# Reshaping a nanobody against a Mesorhizobium DUF6894 protein

The target is a DUF6894 domain-containing protein from Mesorhizobium, possibly just one domain of it. The site spans a helix, nearby strand residues and an acidic loop.

Target sequence: MPHFYFDTWAGDHLTVDDAGHEFGSVEEAKQLATITLLDMARENAAGFDGMELAIDVRQEEEPILKTSLLLKVSTAGS

Starting nanobody sequence: EVQLVESGGGVVQPGGSLRLSCVASRISFRLGTMAWYRQTPGNQRDWLATITSLGYAVYADSVKGRFTVSRDNAKNTVYLQMNSLRPEDTALYYCRDFFNGYWGQGTLVTVSS

Here is the predicted structure of the unmutated complex.
Amino acid sequence: MPHFYFDTWAGDHLTVDDAGHEFGSVEEAKQLATITLLDMARENAAGFDGMELAIDVRQEEEPILKTSLLLKVSTAGS
Amino acid sequence: EVQLVESGGGVVQPGGSLRLSCVASRISFRLGTMAWYRQTPGNQRDWLATITSLGYAVYADSVKGRFTVSRDNAKNTVYLQMNSLRPEDTALYYCRDFFNGYWGQGTLVTVSS
Repeated sequence: MPHFYFDTWAGDHLTVDDAGHEFGSVEEAKQLATITLLDMARENAAGFDGMELAIDVRQEEEPILKTSLLLKVSTAGS
Repeated sequence: EVQLVESGGGVVQPGGSLRLSCVASRISFRLGTMAWYRQTPGNQRDWLATITSLGYAVYADSVKGRFTVSRDNAKNTVYLQMNSLRPEDTALYYCRDFFNGYWGQGTLVTVSS
């Protein structure tokens, strides 16, 4: 059964997934990563300006996909 | 400094049920995407289920149909309902915080006749 690992980035802060998830498809891993990325954005909203949030999905050491968000807040007149 | 705290483990007969709970040690720490794992001595932790803040849940094939992960955000608590328990479900059960990688100390489930 394939194991998928979800390494998460909040700006410079990396959390390495050493536990993994067993999925039957890349689509399942993509869906979890995407929904979880939105959770990260919601929980970090107060300090979330210019910080990239990302989840790197890999199968063992093989990169599969990356989902990321970058929020920019621009003040008027600058 | 944040620790996750599992509870609800115990001894149960085959075919029985248990509900595990997971909370944070600090009341101000809001649980996000959370996962359940289990471990037997000498083995790596096996993933069981993951649930997002809004209730999207995924399961390992080995427990699908028997285990249900759920959450109560008002109580800041995540649950694992385990039904139709078998002796091979005997393990130390952990919850894990997806974003920060925190683990709990685990709660022991023993399924024996």

Numbering runs sequentially along each chain, without an antibody scheme. Every structure and change in binding here is predicted rather than measured. Each candidate makes replacements in the running best, initially the starting nanobody.

## R30G, T33A and Y56F

Would the binder bind better or worse after R30G, T33A and Y56F? Worse, the prediction says. In CDR1, Ala33 loses threonine's hydrogen bond to target Asp39, while position 30 only grazes target Glu43 either way. In CDR2, Phe56 still rests against target Gln31 and Ile35 but loses the bond to Gln31. The two missing hydroxyls plausibly explain the decline.

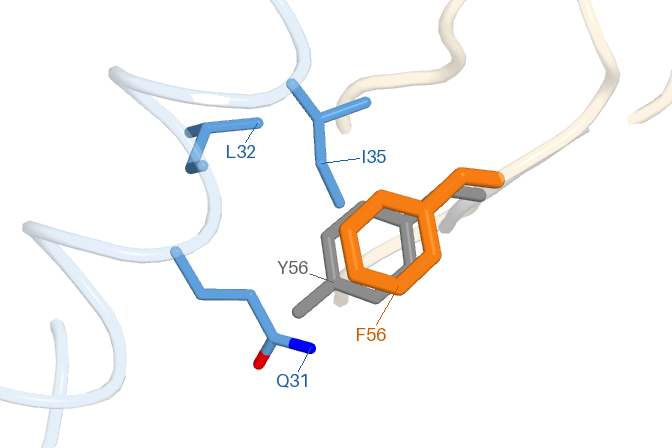
Y56F beside target Gln31, Leu32 and Ile35, with the old side chain gray, the new one orange and target residues blue. Here and below, any dashes link polar atoms that lie close in one sampled model; the text counts only contacts that most of the models share.

## T33Y, T52P and S53E

What would you expect from T33Y, T52P and S53E? Expect much weaker binding, with no reliable pose computed. The original CDR2 uses Thr52 against target Ile35 and Ser53 to hydrogen-bond with target Asp39 and Arg42. Glutamate may repel Asp39, proline restricts the backbone, and tyrosine may crowd the helix.

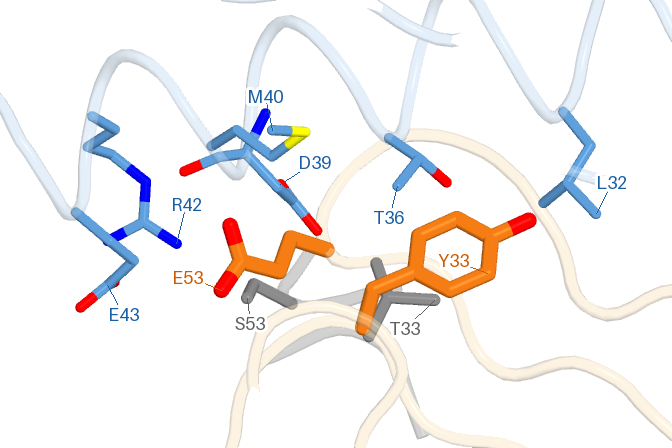
T33Y and S53E, laid onto the earlier pose, near target Thr36, Asp39 and Arg42.

## T52I, R96W and N100S

Does the candidate with T52I, R96W and N100S retain, exceed or fall short of the running best's binding? It is predicted to fall far short, and its placement is uncertain. In CDR3, Arg96 originally leans on target Ala19, while Asn100 merely brushes target Thr15. Tryptophan removes a positive charge beside the acidic loop, perhaps outweighing any benefit of isoleucine against target Ile35.

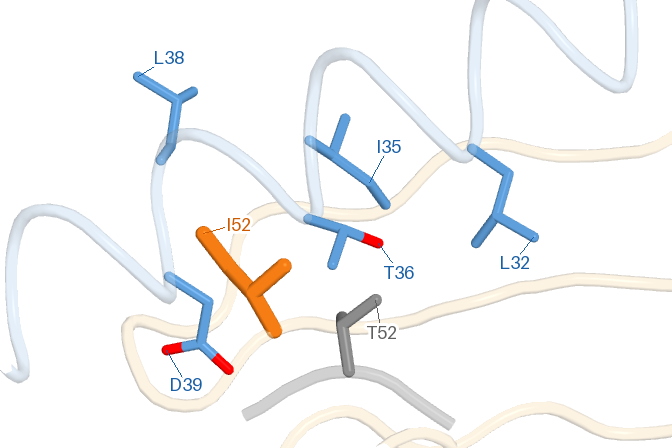
T52I near target Leu32, Ile35 and Thr36.

## T33A, F98V and G101V

What happens to binding with T33A, F98V and G101V? Predicted binding drops sharply, leaving no dependable pose. Alanine again removes the hydroxyl facing target Asp39. Valine may fill too little of the space Phe98 occupies among target Phe6, Thr8, His21 and Thr36, and replacing Gly101 may strain CDR3.

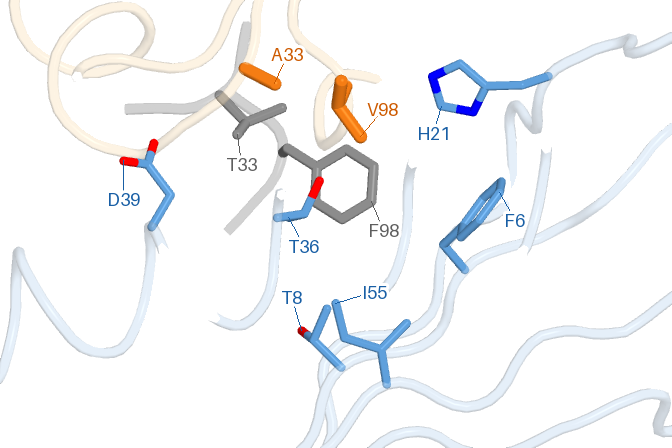
F98V and T33A near target Phe6, His21, Thr36 and Asp39.

## Y56K, R96F and F99I

Do Y56K, R96F and F99I reduce binding? Yes, greatly, in the model, which finds no convincing arrangement. The candidate gives up Tyr56's ring against target Gln31 and Ile35, Arg96's charge, and Phe99's ring against target Met40. Their separate effects cannot be untangled.

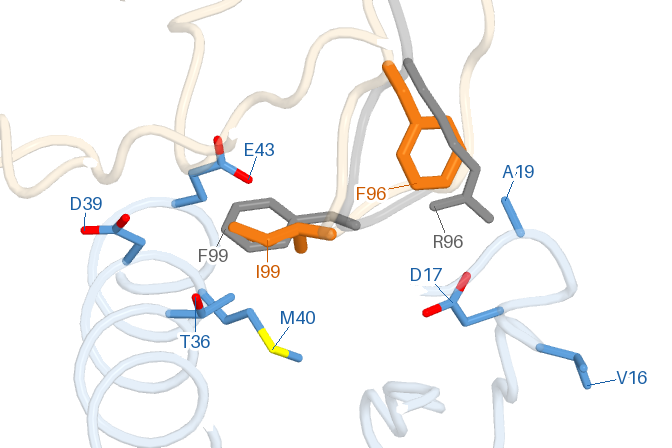
F99I and R96F near target Asp17, Ala19 and Met40.

## F29S, F99L and N100G

Is binding better or worse after F29S, F99L and N100G? Worse, as computed. Leu99 touches target Thr36 and Met40 but loses Phe99's backbone hydrogen bond to target Thr15. Gly100 and CDR1's Ser29 make no lasting contact, and framework Trp47 loses its bond to target His21. The lost bonds may be the cost.

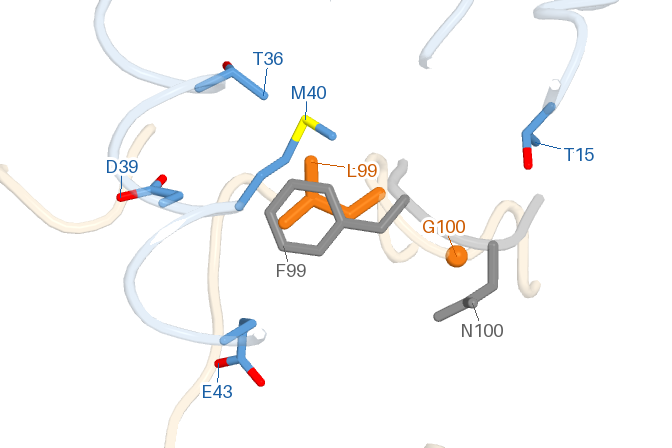
F99L and N100G near target Thr15, Thr36 and Met40.

## S53P, R96T and F99L

What should we expect from S53P, R96T and F99L? Much weaker predicted binding, without a trustworthy pose. Proline has neither the hydroxyl nor the backbone NH that serine can offer target Asp39. Thr96 also removes a charge, so Leu99 cannot be judged alone.

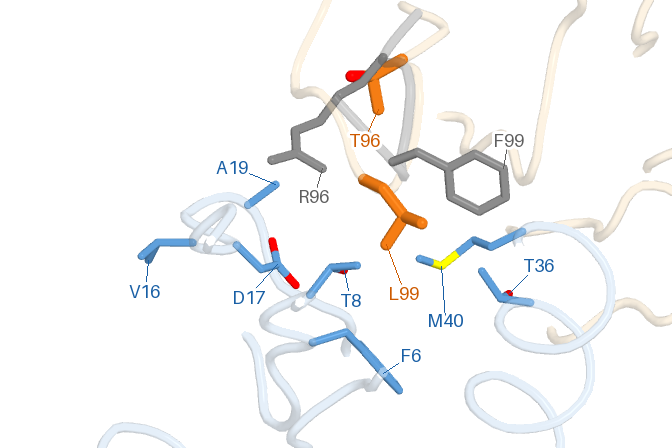
F99L and R96T near target Asp17, Ala19 and Met40.

## R30K, G32L and F99I

With R30K, G32L and F99I, does binding match, exceed or fall short of the running best? It exceeds it in the prediction, and all three replacements carry forward. Lys30 settles against target Glu43, which arginine only grazed, and the binder's Leu32 joins it where glycine offered no steady contact. Ile99 gives up the backbone bond to target Thr15 but covers target Thr36 as well as Met40. Broader coverage of the helix is a plausible shared benefit.

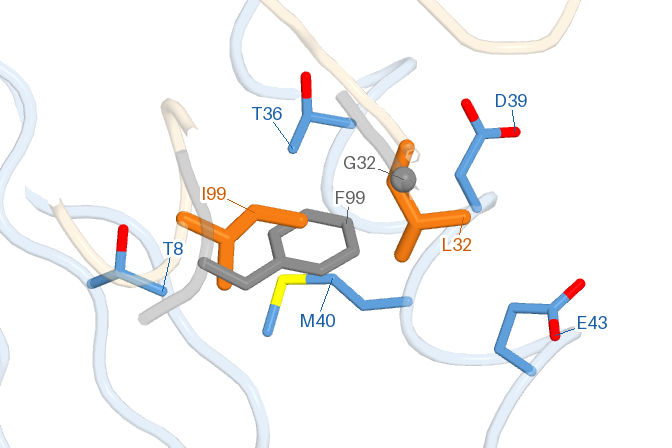
F99I and G32L near target Thr36, Met40 and Glu43.

## L54A, Y56D and R96T

What do L54A, Y56D and R96T do to binding? It likely falls steeply, and no clear pose emerges. In the running best, Arg96 forms salt bridges with target Asp17 and Asp18, which threonine cannot make. Aspartate is also a poor substitute for Tyr56 against target Leu32 and Ile35. Leu54 only skims the helix, so it probably matters less.

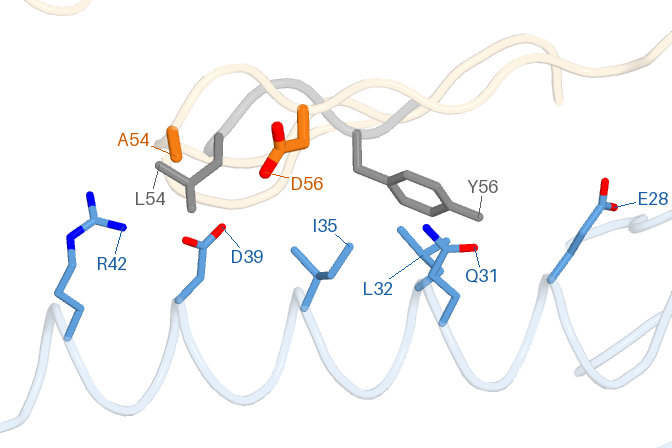
Y56D and L54A near target Gln31, Ile35 and Arg42.

## T50S, S53K and R96K

Do T50S, S53K and R96K weaken binding? Yes, by the calculation. CDR2's Ser50 keeps threonine's contacts with target His21 and Leu32, and Lys53 adds a salt bridge to target Glu43. Lys96 still pairs with both aspartates but leaves target Ala19. These contacts do not readily explain the decline.

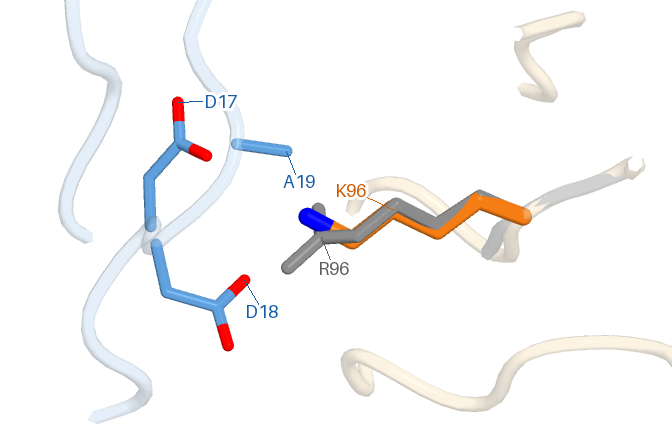
R96K beside target Asp17, Asp18 and Ala19.

## F29Y, V58T and F98I

Would binding be better or worse after F29Y, V58T and F98I? Better, the model suggests, and this becomes the running best. Tyr29 makes no steady contact, and CDR2's Thr58 meets target Phe23 as valine did. Ile98 keeps target His21 but lets go of Phe6, Leu32 and Thr36.

Elsewhere, Arg96 leaves target Ala19, while hydrogen bonds form from Thr33 to target Asp39, Tyr56 to target Gln31, and Ile99's backbone to target Thr8. A smaller residue at 98 may let the binder seat differently, though no replacement is isolated.

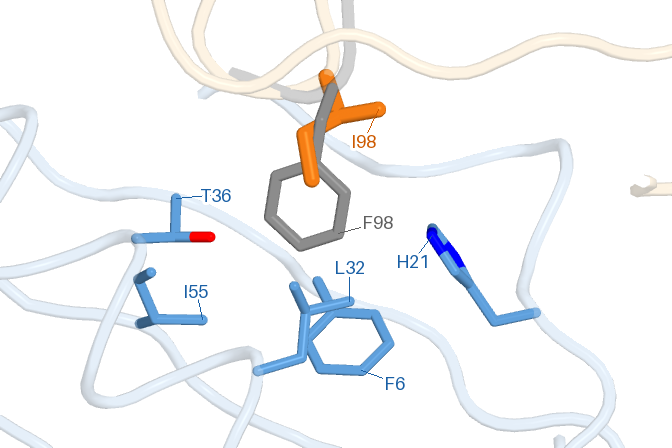
F98I among target Phe6, His21, Leu32 and Thr36.

## T50Y, S53T and Y56A

What would you expect of T50Y, S53T and Y56A? Expect a large loss, with no credible modelled pose. Tyrosine may not fit where Thr50 bonds to target His21, threonine adds a branch beside target Asp39, and alanine strips away Tyr56's ring and hydroxyl.

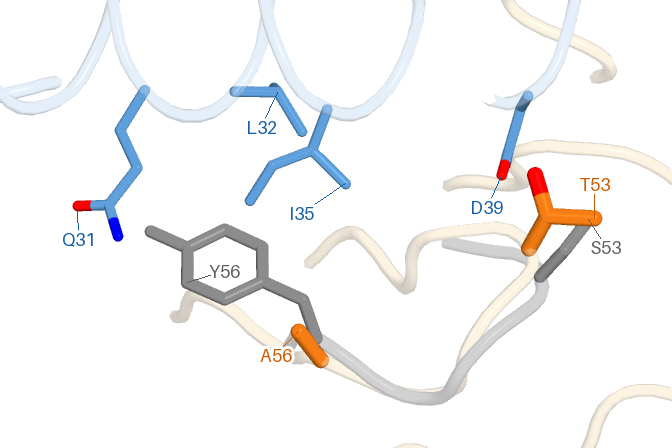
S53T and Y56A, laid onto the earlier pose, near target Gln31, Ile35 and Asp39.

## L32V, I98L and I99M

Do L32V, I98L and I99M preserve, raise or lower binding relative to the running best? They lower it greatly in the prediction, and the pose is unresolved. The original side chains meet target Asp39 and Glu43, His21, and Thr36 and Met40, respectively. All the replacements stay hydrophobic, so shape seems to matter.

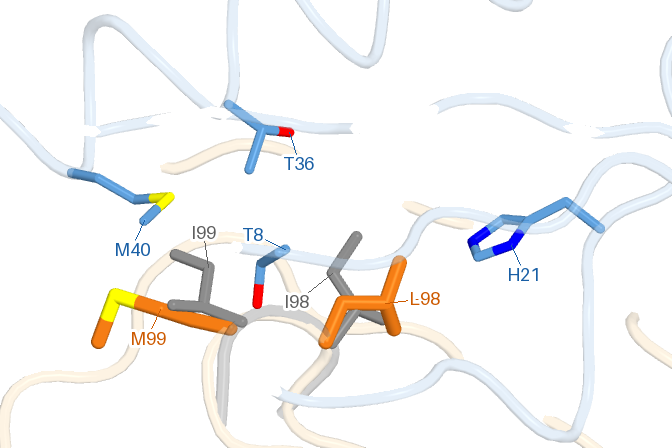
I99M and I98L near target Thr8, His21 and Met40.

## S53K, I99S and N100Y

What happens to binding with S53K, I99S and N100Y? It is computed to go far down. Lys53 again pairs with target Glu43, but Tyr100 only brushes the surface. Ser99 keeps target Met40 while losing Thr36 and the backbone bond to Thr8, and the binder's Thr33 loses its bond to target Asp39. One new salt bridge apparently cannot compensate.

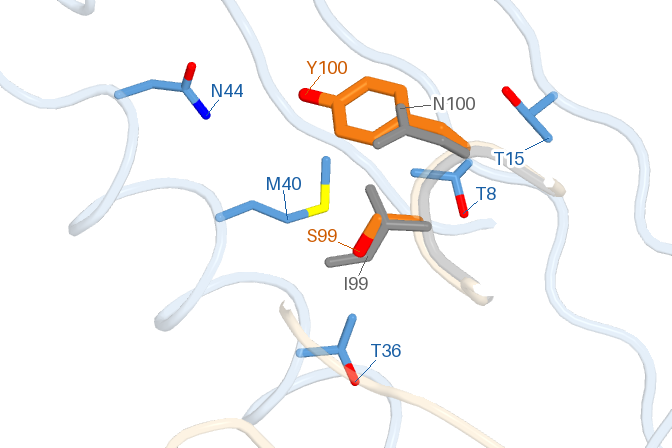
I99S and N100Y near target Thr8, Thr15, Thr36 and Met40.

## K30R, L32G and I99F

Does restoring the starting residues through K30R, L32G and I99F reduce binding? Yes, the predicted drop is large. Arg30 still meets target Glu43, but Gly32 loses that contact. Phe99 reaches further, to target Leu37, Leu53 and Ile55, while the binder's Tyr56 loses target Gln31. The ring may gain its contacts by shifting the binder.

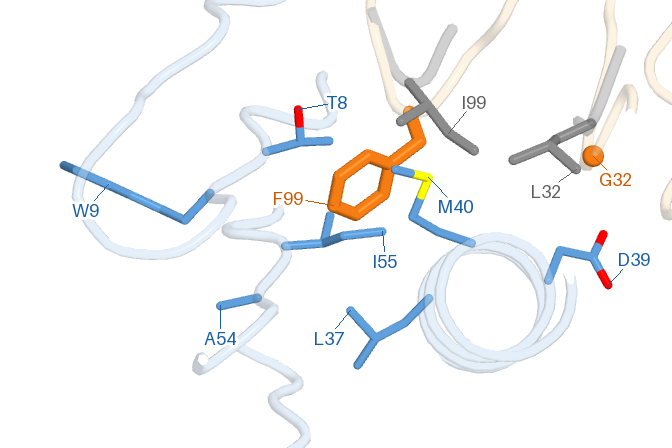
I99F and L32G near target Leu37, Asp39, Met40 and Ile55.

## T50S, Y56W and I99F

Is binding better or worse with T50S, Y56W and I99F? Far worse, as modelled. Phe99 again reaches target Leu53 and Ile55, but Ser50 loses the hydrogen bond to target His21. Trp56 keeps tyrosine's packing without its bond to target Gln31, and Arg96 loses target Asp18. Extra packing seems a poor trade for these polar contacts.

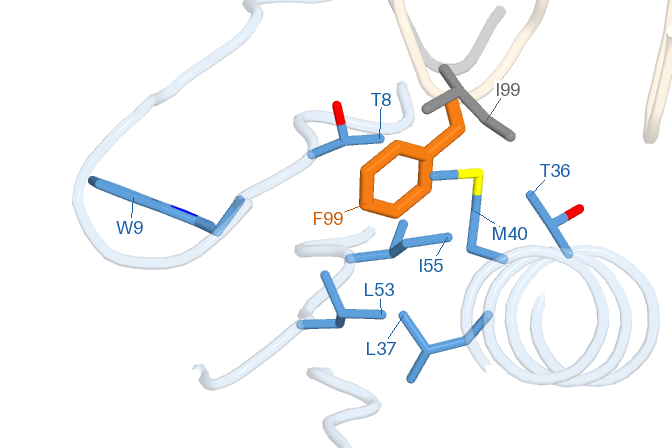
I99F near target Thr8, Met40, Leu53 and Ile55.

## L32V, T52H and L54W

What would you expect after L32V, T52H and L54W? Much weaker binding is predicted. Val32 keeps leucine's partners, and Trp54 trades target Arg42 for Ile35 and Asp39. His52 gains a hydrogen bond to target Thr36 as Thr33 loses its own, and Tyr56 loses packing against target Gln31 and Leu32. The larger CDR2 side chains may displace their neighbours.

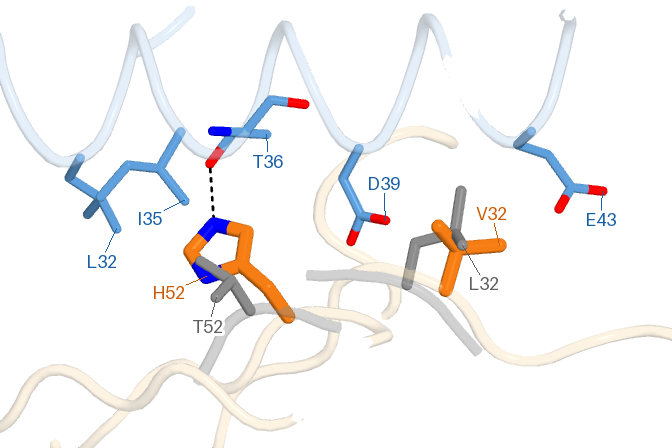
T52H and L32V near target Ile35, Thr36, Asp39 and Glu43.

## What this target wants

The best design carries F29Y, R30K, G32L, V58T, F98I and F99I. It is predicted to bind far better than the start, with moderate confidence in its interface.

Final sequence: EVQLVESGGGVVQPGGSLRLSCVASRISYKLLTMAWYRQTPGNQRDWLATITSLGYATYADSVKGRFTVSRDNAKNTVYLQMNSLRPEDTALYYCRDIINGYWGQGTLVTVSS

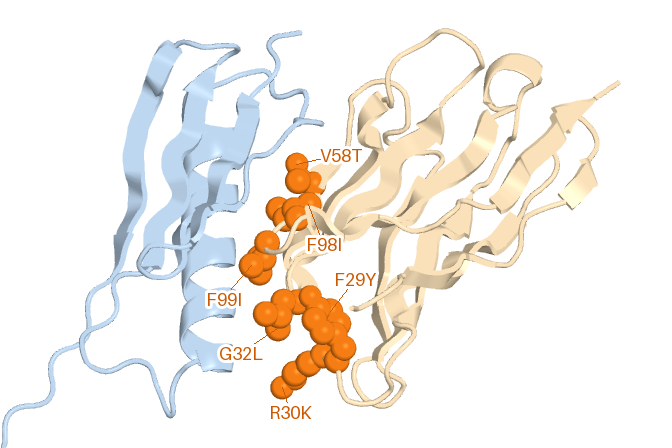
The final complex, with the target pale blue, the binder pale orange and side chains differing from the start as orange spheres.

Because replacements came in groups, the lessons for single positions are inferences. The predictions favor small hydroxyl-bearing residues at binder positions 33, 50 and 53, facing target Thr36, Asp39 and His21, and a compact Thr52 against target Ile35. They favor Tyr56 for packing on the helix while bonding to target Gln31, and Arg96 opposite target Asp17 and Asp18.

They also favor Lys30 and Leu32 against target Glu43, with isoleucines at 98 and 99 against target His21, Thr36 and Met40. Framework Tyr37, Trp47 and Trp103, never varied, hold the target's loop from Ala19 to Phe23.

The predictions argue against proline or added bulk in CDR2, removing the charge at 96, and accepting new contacts at the expense of established hydrogen bonds.